The target is a phage tail assembly chaperone from Pseudomonas.

Target sequence: MSQYAIVNQDLQVLYISESKSDKFRSVEVTDVEAENMRAGIMNQFNYVLVEPEMAFNRVIKKKAVDWSIVRSKRDSLLKAADNYEKILNDKQILGDDITSMRIKLAQYRESLRNCPESYDSPQNVKYPDNSFMLS

Starting minibinder: SDEEEKQLIENLIDILFKERQAIGIEIQALEEILAAGGEGTEAYKAFKARLEKAKREFEEVQEKIKKAVDAL

Computed backbone of the complex, before any changes:
């Protein structure tokens, strides 16, 4: 059965459907492309249709990382850090020694806050290691 | 008018698309955290629960987008 990427006026893929839209451009895609985009849309950012001026081919690309995506991911990681801090506070109330983990959390949060300013380009951003939260 | 209603629906689609994007970024962040392992820890359980909730919220927004497109 045919699969379509439904594309808005800004050439961004909204969703993948087995039916064309009457109102939005419907770009036919392969089954493999559809499967990959459904997964990517859930776990990654966006796809865009690229229209070469002299080409009859459609091209759909994953949208490049930009600074807004970097800041949004940084904020999501900070929220996760806040949740981890609540876990540490509960452990402290129950008598656990959390001193070293609280220091690691503070260092992690500071590194996160500095991420957008520490790199020249959004695709080069490396987020600090979070494995201490799960050890 | 029909044109004003169409524009309102298109604006809603744009808002929903941005909301879905933010949820997707949160899903990616949580999956990267959970990739470190630690499946028995309290933190892992908490992050996993948040991930499953975010996945449900993603699907809910996706359905709203589809319905809004159908309403045009």
């Amino acid at each position: 059965m045919s699969q379509y990427a439904i594309v808005n006026q800004d050439l961004q893929v909204l969703y993948i459907s087995e039916s064309k839209s009457d109102k939005f451009r419907s770009v036919e895609v392969t089954d493999v492309e559809a499967e990959n985009m459904r997964a990517g849309i859930m776990n990654q950012f966006n796809y865009v249709l690229v229209e070469p001026e002299m080409a009859f081919n459609r091209v759909i690309k994953k949208k490049a990382v930009d600074w807004s995506i970097v800041r949004s991911k940084r904020d999501s990681l900070l929220k996760a850090a806040d949740n981890y801090e609540k876990i540490l506070n509960d452990k402290q109330i129950l008598g656990d020694d959390i001193t070293s983990m609280r220091i690691k959390l503070a260092q992690y949060r500071e590194s996160l806050r500095n991420c957008p300013e520490s790199y020249d380009s959004p695709q080069n951003v490396k987020y600090p290691d979070n494995s201490f939260m799960l050890s | 008018s029909d044109e004003e209603e169409k524009q309102l629906i298109e604006n809603l689609i744009d808002i929903l698309f941005k909301e879905r994007q933010a949820i997707g970024i949160e899903i990616q962040a949580l999956e990267e955290i959970l990739a470190a392992g630690g499946e028995g820890t309290e933190a892992y359980k908490a992050f996993k629960a948040r991930l499953e909730k975010a996945k449900r919220e993603f699907e809910e927004v996706q359905e709203k987008i589809k319905k809004a497109v159908d309403a045009l």

All structures and binding changes here were computed by a prediction model, not measured.

Round 1 made G37V in the loop between the binder's helices, where glycine grazed the target's L134. The variant ranked far worse than the starting design, which remained the reference, the best design so far. The model could not place it reliably, perhaps because the turn needs a backbone shape that glycine adopts easily.

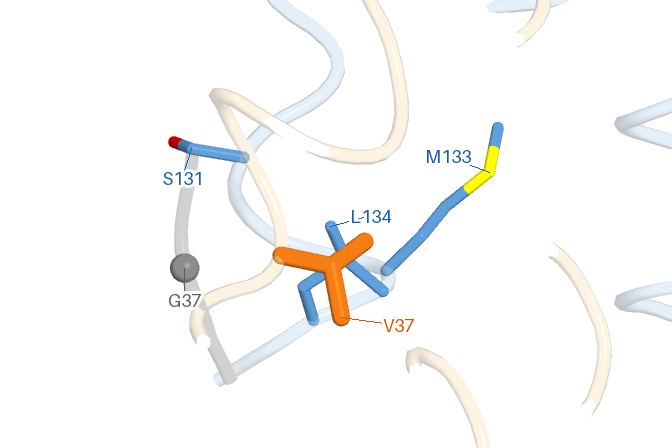
G37V overlaid on the reference pose near target S131, M133 and L134, with the old residue gray, the new one orange and the target's residues blue. Only one of the repeated predictions is pictured each time, with dashes for its possible hydrogen bonds; the text counts only contacts that most of the models share.

Round 2 paired F17Y and I33Y on the first helix. F17 had rested against target Q12, L14 and N46, and I33 against target L77 and N130. The calculation strongly disfavored the pair and found no dependable binding mode. Burying a hydroxyl may be costly at either site.

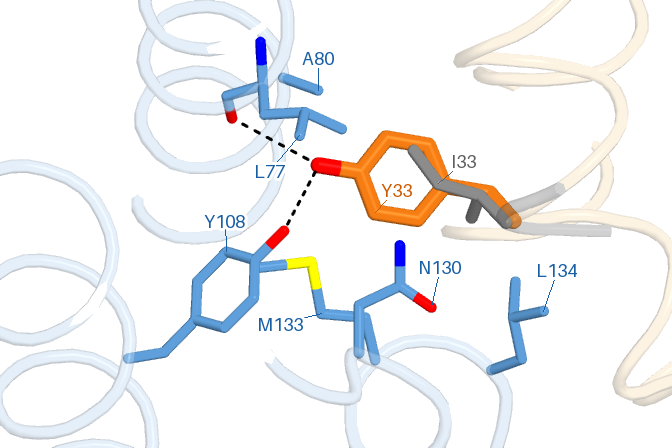
I33Y among target L77, N130, M133 and L134.

In round 3, G24L replaced a first-helix glycine that brushed target M42 and N43, while A43L replaced a second-helix alanine lying against target Y84. Together they were predicted to impair binding severely. No convincing complex emerged, and leucine may simply have been too bulky for one or both spots.

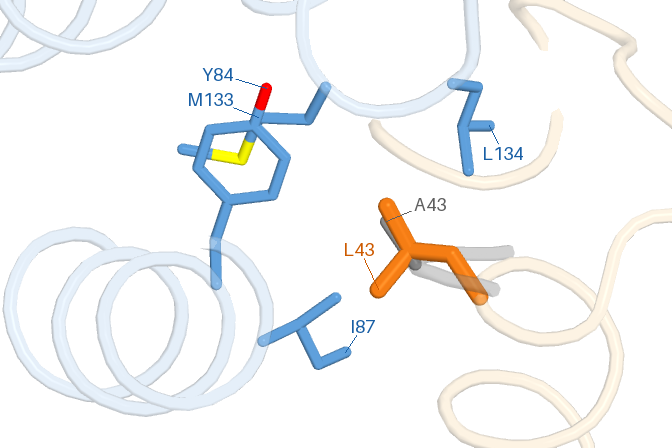
A43L beside target Y84, I87, M133 and L134.

Round 4 combined I25M, at a first-helix residue nestled against target I69, S72 and K73, with A43R, next to target Y84. It scored far below the reference. Methionine kept its neighbors and added target Q44, while arginine hydrogen-bonded to the backbone of target residues 133 to 135. However, arginine also approached the target's positive K91, and binder I33 and E42 lost their packing, which may have outweighed those gains.

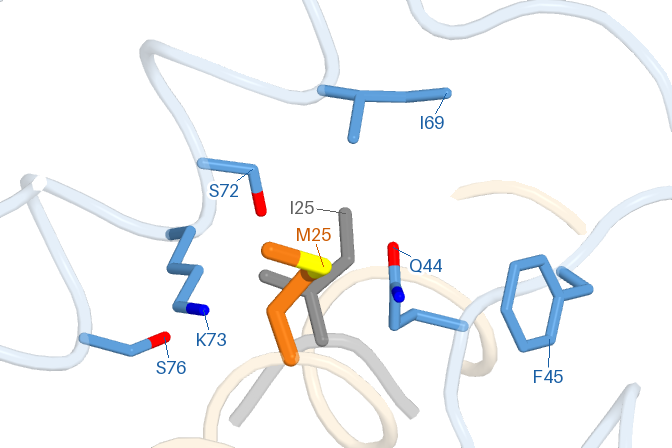
I25M with target Q44, I69, S72 and K73.

Round 5 tried Q21T on the first helix and G37F in the loop. Q21 had only skimmed target N46 and I69, as G37 had target L134. The pair ranked far worse, with no trustworthy placement. Losing the loop glycine could account for this, as in round 1.

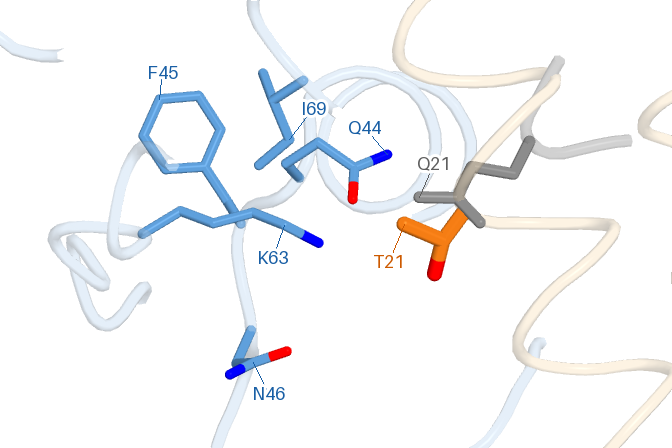
Q21T near target Q44, N46 and I69.

Round 6 introduced F17R and I33E, at the residues covering target L14 and L77, respectively. These mutations were predicted to diminish binding sharply, and the binder's position became uncertain. Charged side chains probably suit these greasy patches poorly, although their separate effects are unknown.

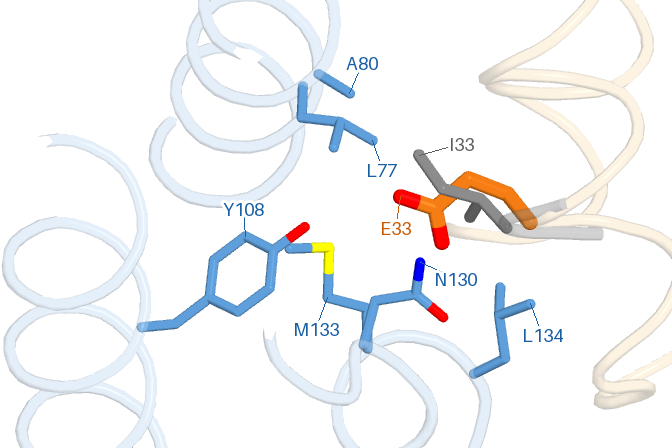
I33E overlaid on the reference pose, near target L77, N130 and L134.

Round 7 made I65R on the second helix, where isoleucine leaned on target Y15. It was heavily disfavored by the calculation, which settled on no clear arrangement. The tyrosine ring and adjacent target L14 likely prefer a compact hydrophobic partner to a long, charged one.

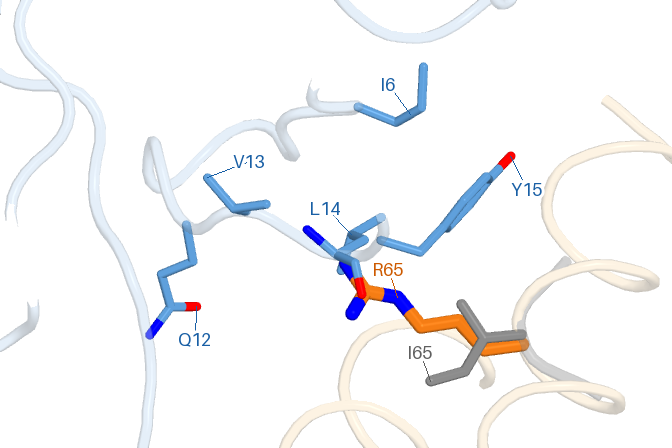
I65R overlaid on the reference pose, beside target V13, L14 and Y15.

Round 8 joined I25L, facing target I69, S72 and K73, to G37W, near target L134. The variant scored far below the reference and could not be placed with confidence. Every replacement of G37 had now fared this way, so the result says little about leucine itself.

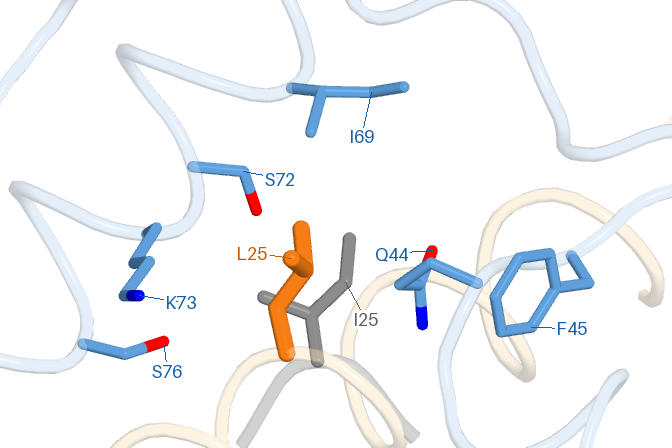
I25L among target Q44, I69, S72 and K73.

In round 9, I27T altered the first helix's contact with target M42, and V69Y the second helix's contact with target Y15. The pair was predicted to impair binding greatly. With no reliable complex to inspect, both lost hydrophobic cover and crowding by tyrosine were plausible causes.

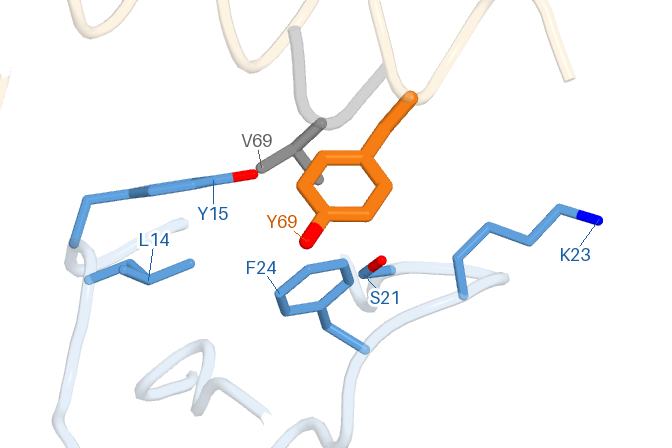
V69Y overlaid on the reference pose, near target L14, Y15 and F24.

Round 10 tested R20K and F58M. On the first helix, R20 had hydrogen-bonded to the target's L14 backbone and touched its I41; on the second, F58 had covered target I41 and M42. The variant ranked about the same and was not kept. Lysine bonded to target N46 instead, and methionine still reached M42, suggesting a roughly even trade.

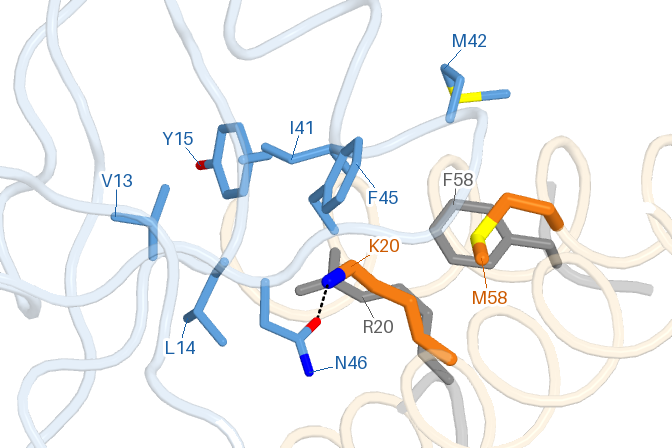
R20K and F58M with target L14, I41, M42 and N46.

Round 11 brought G40D, at a loop position with no consistent target contact, and R50Q, where the second helix lay against target K79 and N83. The pair was predicted to improve binding and became the reference. Glutamine hydrogen-bonded to N83, binder E26 gained contact with target S76, and aspartate found no steady partner. Removing a positive charge beside K79 may have helped, though an indirect effect of the loop change cannot be excluded.

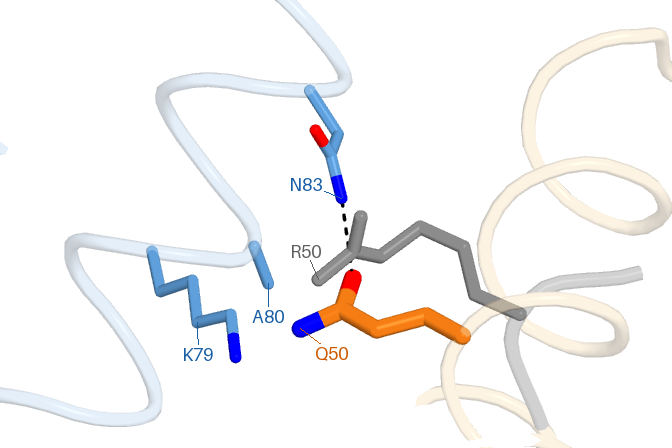
R50Q beside target K79, A80 and N83.

Round 12 made I33A and A36L near the end of the first helix. I33 now sat against target L77 and L134, while A36 only grazed L134. The result ranked far worse. Alanine no longer reached L77, and leucine's contact with target S131 apparently could not make up for the lost hydrophobic bulk.

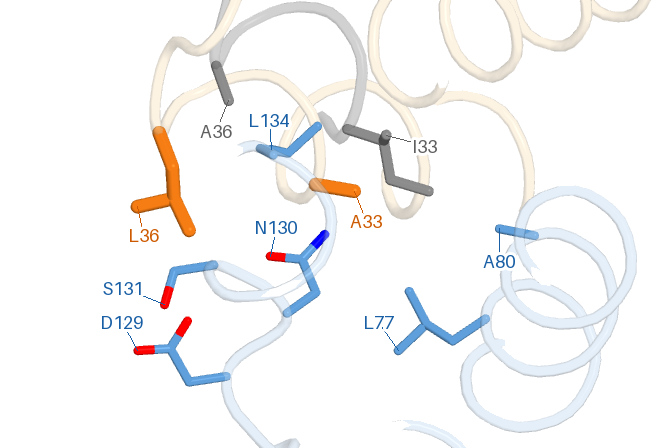
I33A and A36L with target L77, N130, S131 and L134.

Round 13 combined E31Q, at a first-helix position without a steady partner, and I65K, at one now lightly touching target L14 and Y15. The calculation strongly disfavored it and gave no dependable complex. The resemblance to round 7 points toward positive charge at 65, although E31Q was never tested alone.

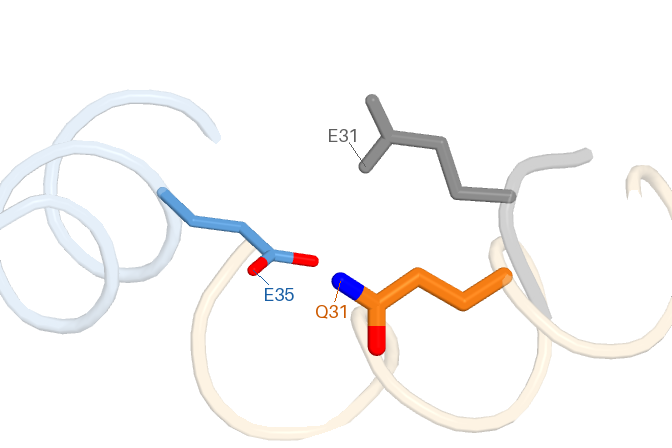
E31Q overlaid on the reference pose, near target E35.

Round 14 enlarged two second-helix residues with F58W and Q62F. In the reference, they touched target R38 and Y15, respectively. The variant scored about level and was not carried forward. Tryptophan covered target I41 and M42, and phenylalanine stayed on Y15, so the extra aromatic bulk seemed to fit without adding much.

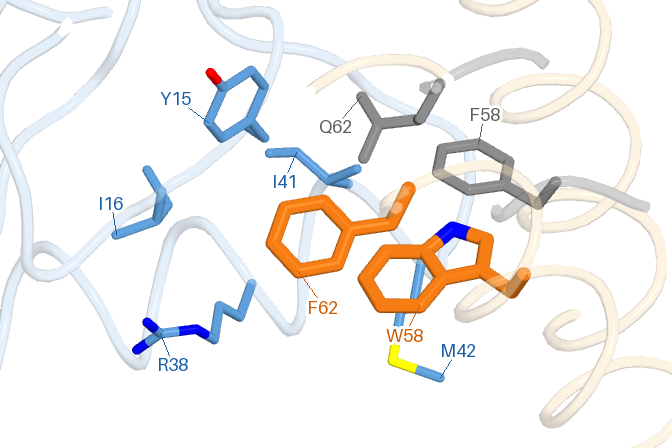
F58W and Q62F with target Y15, R38, I41 and M42.

Round 15 shortened a first-helix side chain with Q28N, where glutamine had merely brushed target I41. This was predicted to boost binding, and the reference took on the mutation. Asparagine hydrogen-bonded to target N43 and K73 and tucked against target Q44. Removing one carbon probably put the amide where those polar partners could use it.

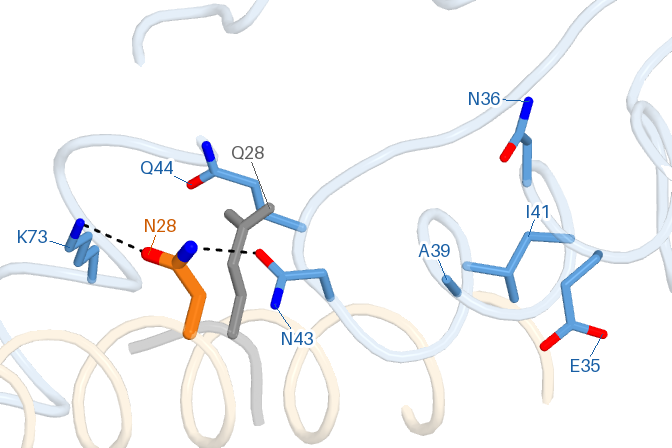
Q28N among target I41, N43, Q44 and K73.

Round 16 paired Q21P with V69Y. Q21 had been hydrogen-bonding to target N46, and V69 resting on target Y15 and F24. The variant ranked worse. Proline touched target Q44 but lacked the hydrogen bond, and tyrosine reached target L14 as binder I13 and F17 lost it. Proline may have strained the helix, or tyrosine may have displaced its neighbors.

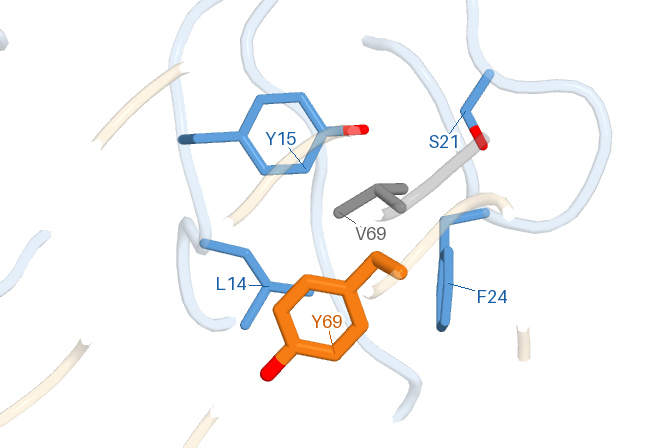
V69Y beside target L14, Y15, S21 and F24.

Round 17 made G24S and E32Q on the first helix. G24 had lain loosely along target residues 41 to 44, and E32 had formed a salt bridge with target K73. The calculation favored the pair, making it the new reference. Serine fitted against target M42 and N43 and hydrogen-bonded to the target's Q44 backbone, while glutamine held K73 through a hydrogen bond. A small polar residue plausibly fills space too tight for round 3's leucine, but neither mutation can take sole credit.

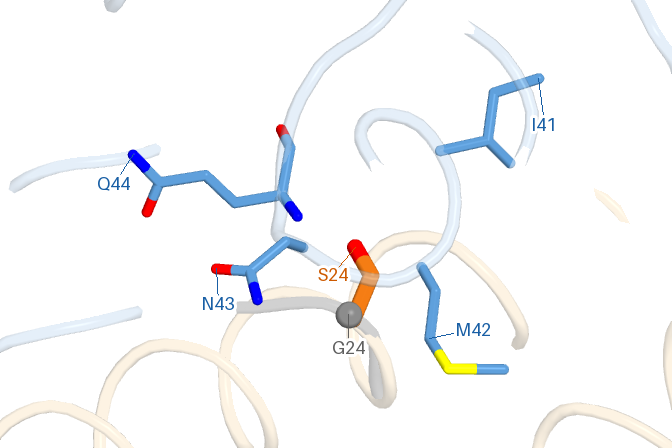
G24S with target I41, M42, N43 and Q44.

Round 18 introduced Q21I and E26P, at first-helix residues making a hydrogen bond to target N46 and a salt bridge to target K79, respectively. It scored far below the reference, leaving the binding mode unresolved. Neither new side chain can make those polar interactions, and a mid-helix proline probably disrupted the backbone too.

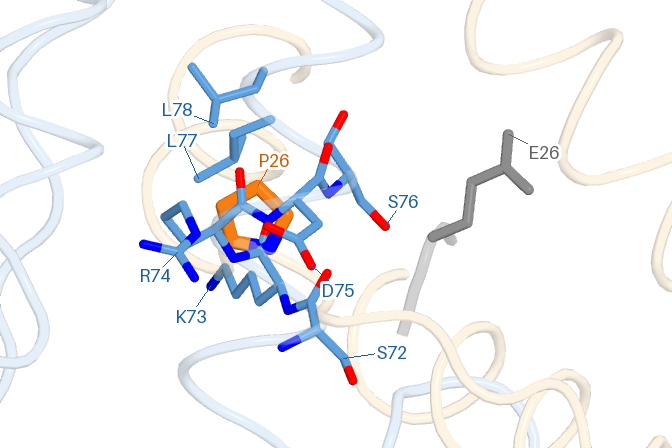
E26P overlaid on the reference pose, near target S72, K73 and S76.

Round 19 tried R20V, at the arginine that bonded to the target's L14 backbone. It was predicted to diminish binding and was dropped. Valine made no lasting target contact, and binder I13 slipped off L14. Since lysine had been tolerated in round 10, this position seems to need length and a hydrogen-bond donor.

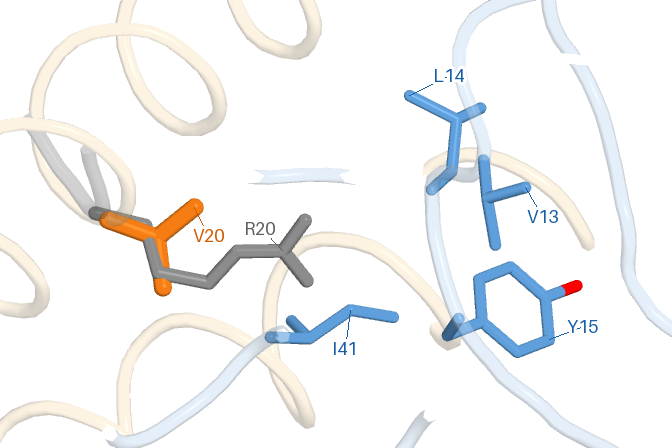
R20V near target V13, L14, Y15 and I41.

The best design overall came from round 17. Carrying G24S, Q28N, E32Q, G40D and R50Q, it ranked far better than the start and had a confidently predicted interface.

Final minibinder: SDEEEKQLIENLIDILFKERQAISIEINALEQILAAGGEDTEAYKAFKAQLEKAKREFEEVQEKIKKAVDAL

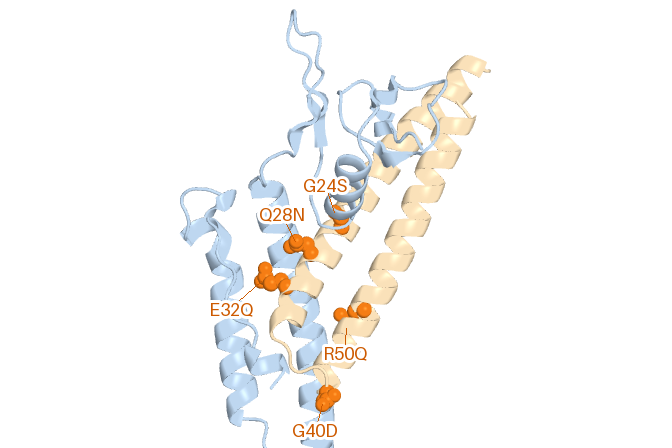
The final complex, with the target pale blue, the binder pale orange and side chains that differ from the start as orange spheres.

Against this target, the predictions favor a binder with hydrophobic ends and a well-fitted, largely polar center. At one end, binder I13, F17, I65, V69 and L72 cover the patch formed by target L14, Y15 and F24. At the other, binder A29, I33, A43, Y44 and F47 meet the surface around target L77, Y84 and L134. Between them, binder I25 rests on target I69, while binder I27 and F58 cover target M42, with some latitude in hydrophobic size at 58.

In the center, the favored designs use a small hydrogen-bonding residue at 24 and a short amide at 28 against target N43 and Q44. They also place neutral amides at 21, 32 and 50, facing target N46, K73 and N83, and keep a long donor at 20 and an acid at 26, the latter opposite target K79.

Single mutations argue against valine at 20 or 37 and arginine at 65. Paired mutations caution, less directly, against proline in the first helix, aromatic replacements for G37, bulk at 24 or 43, added polarity at 17 or 33, and shrinking I33.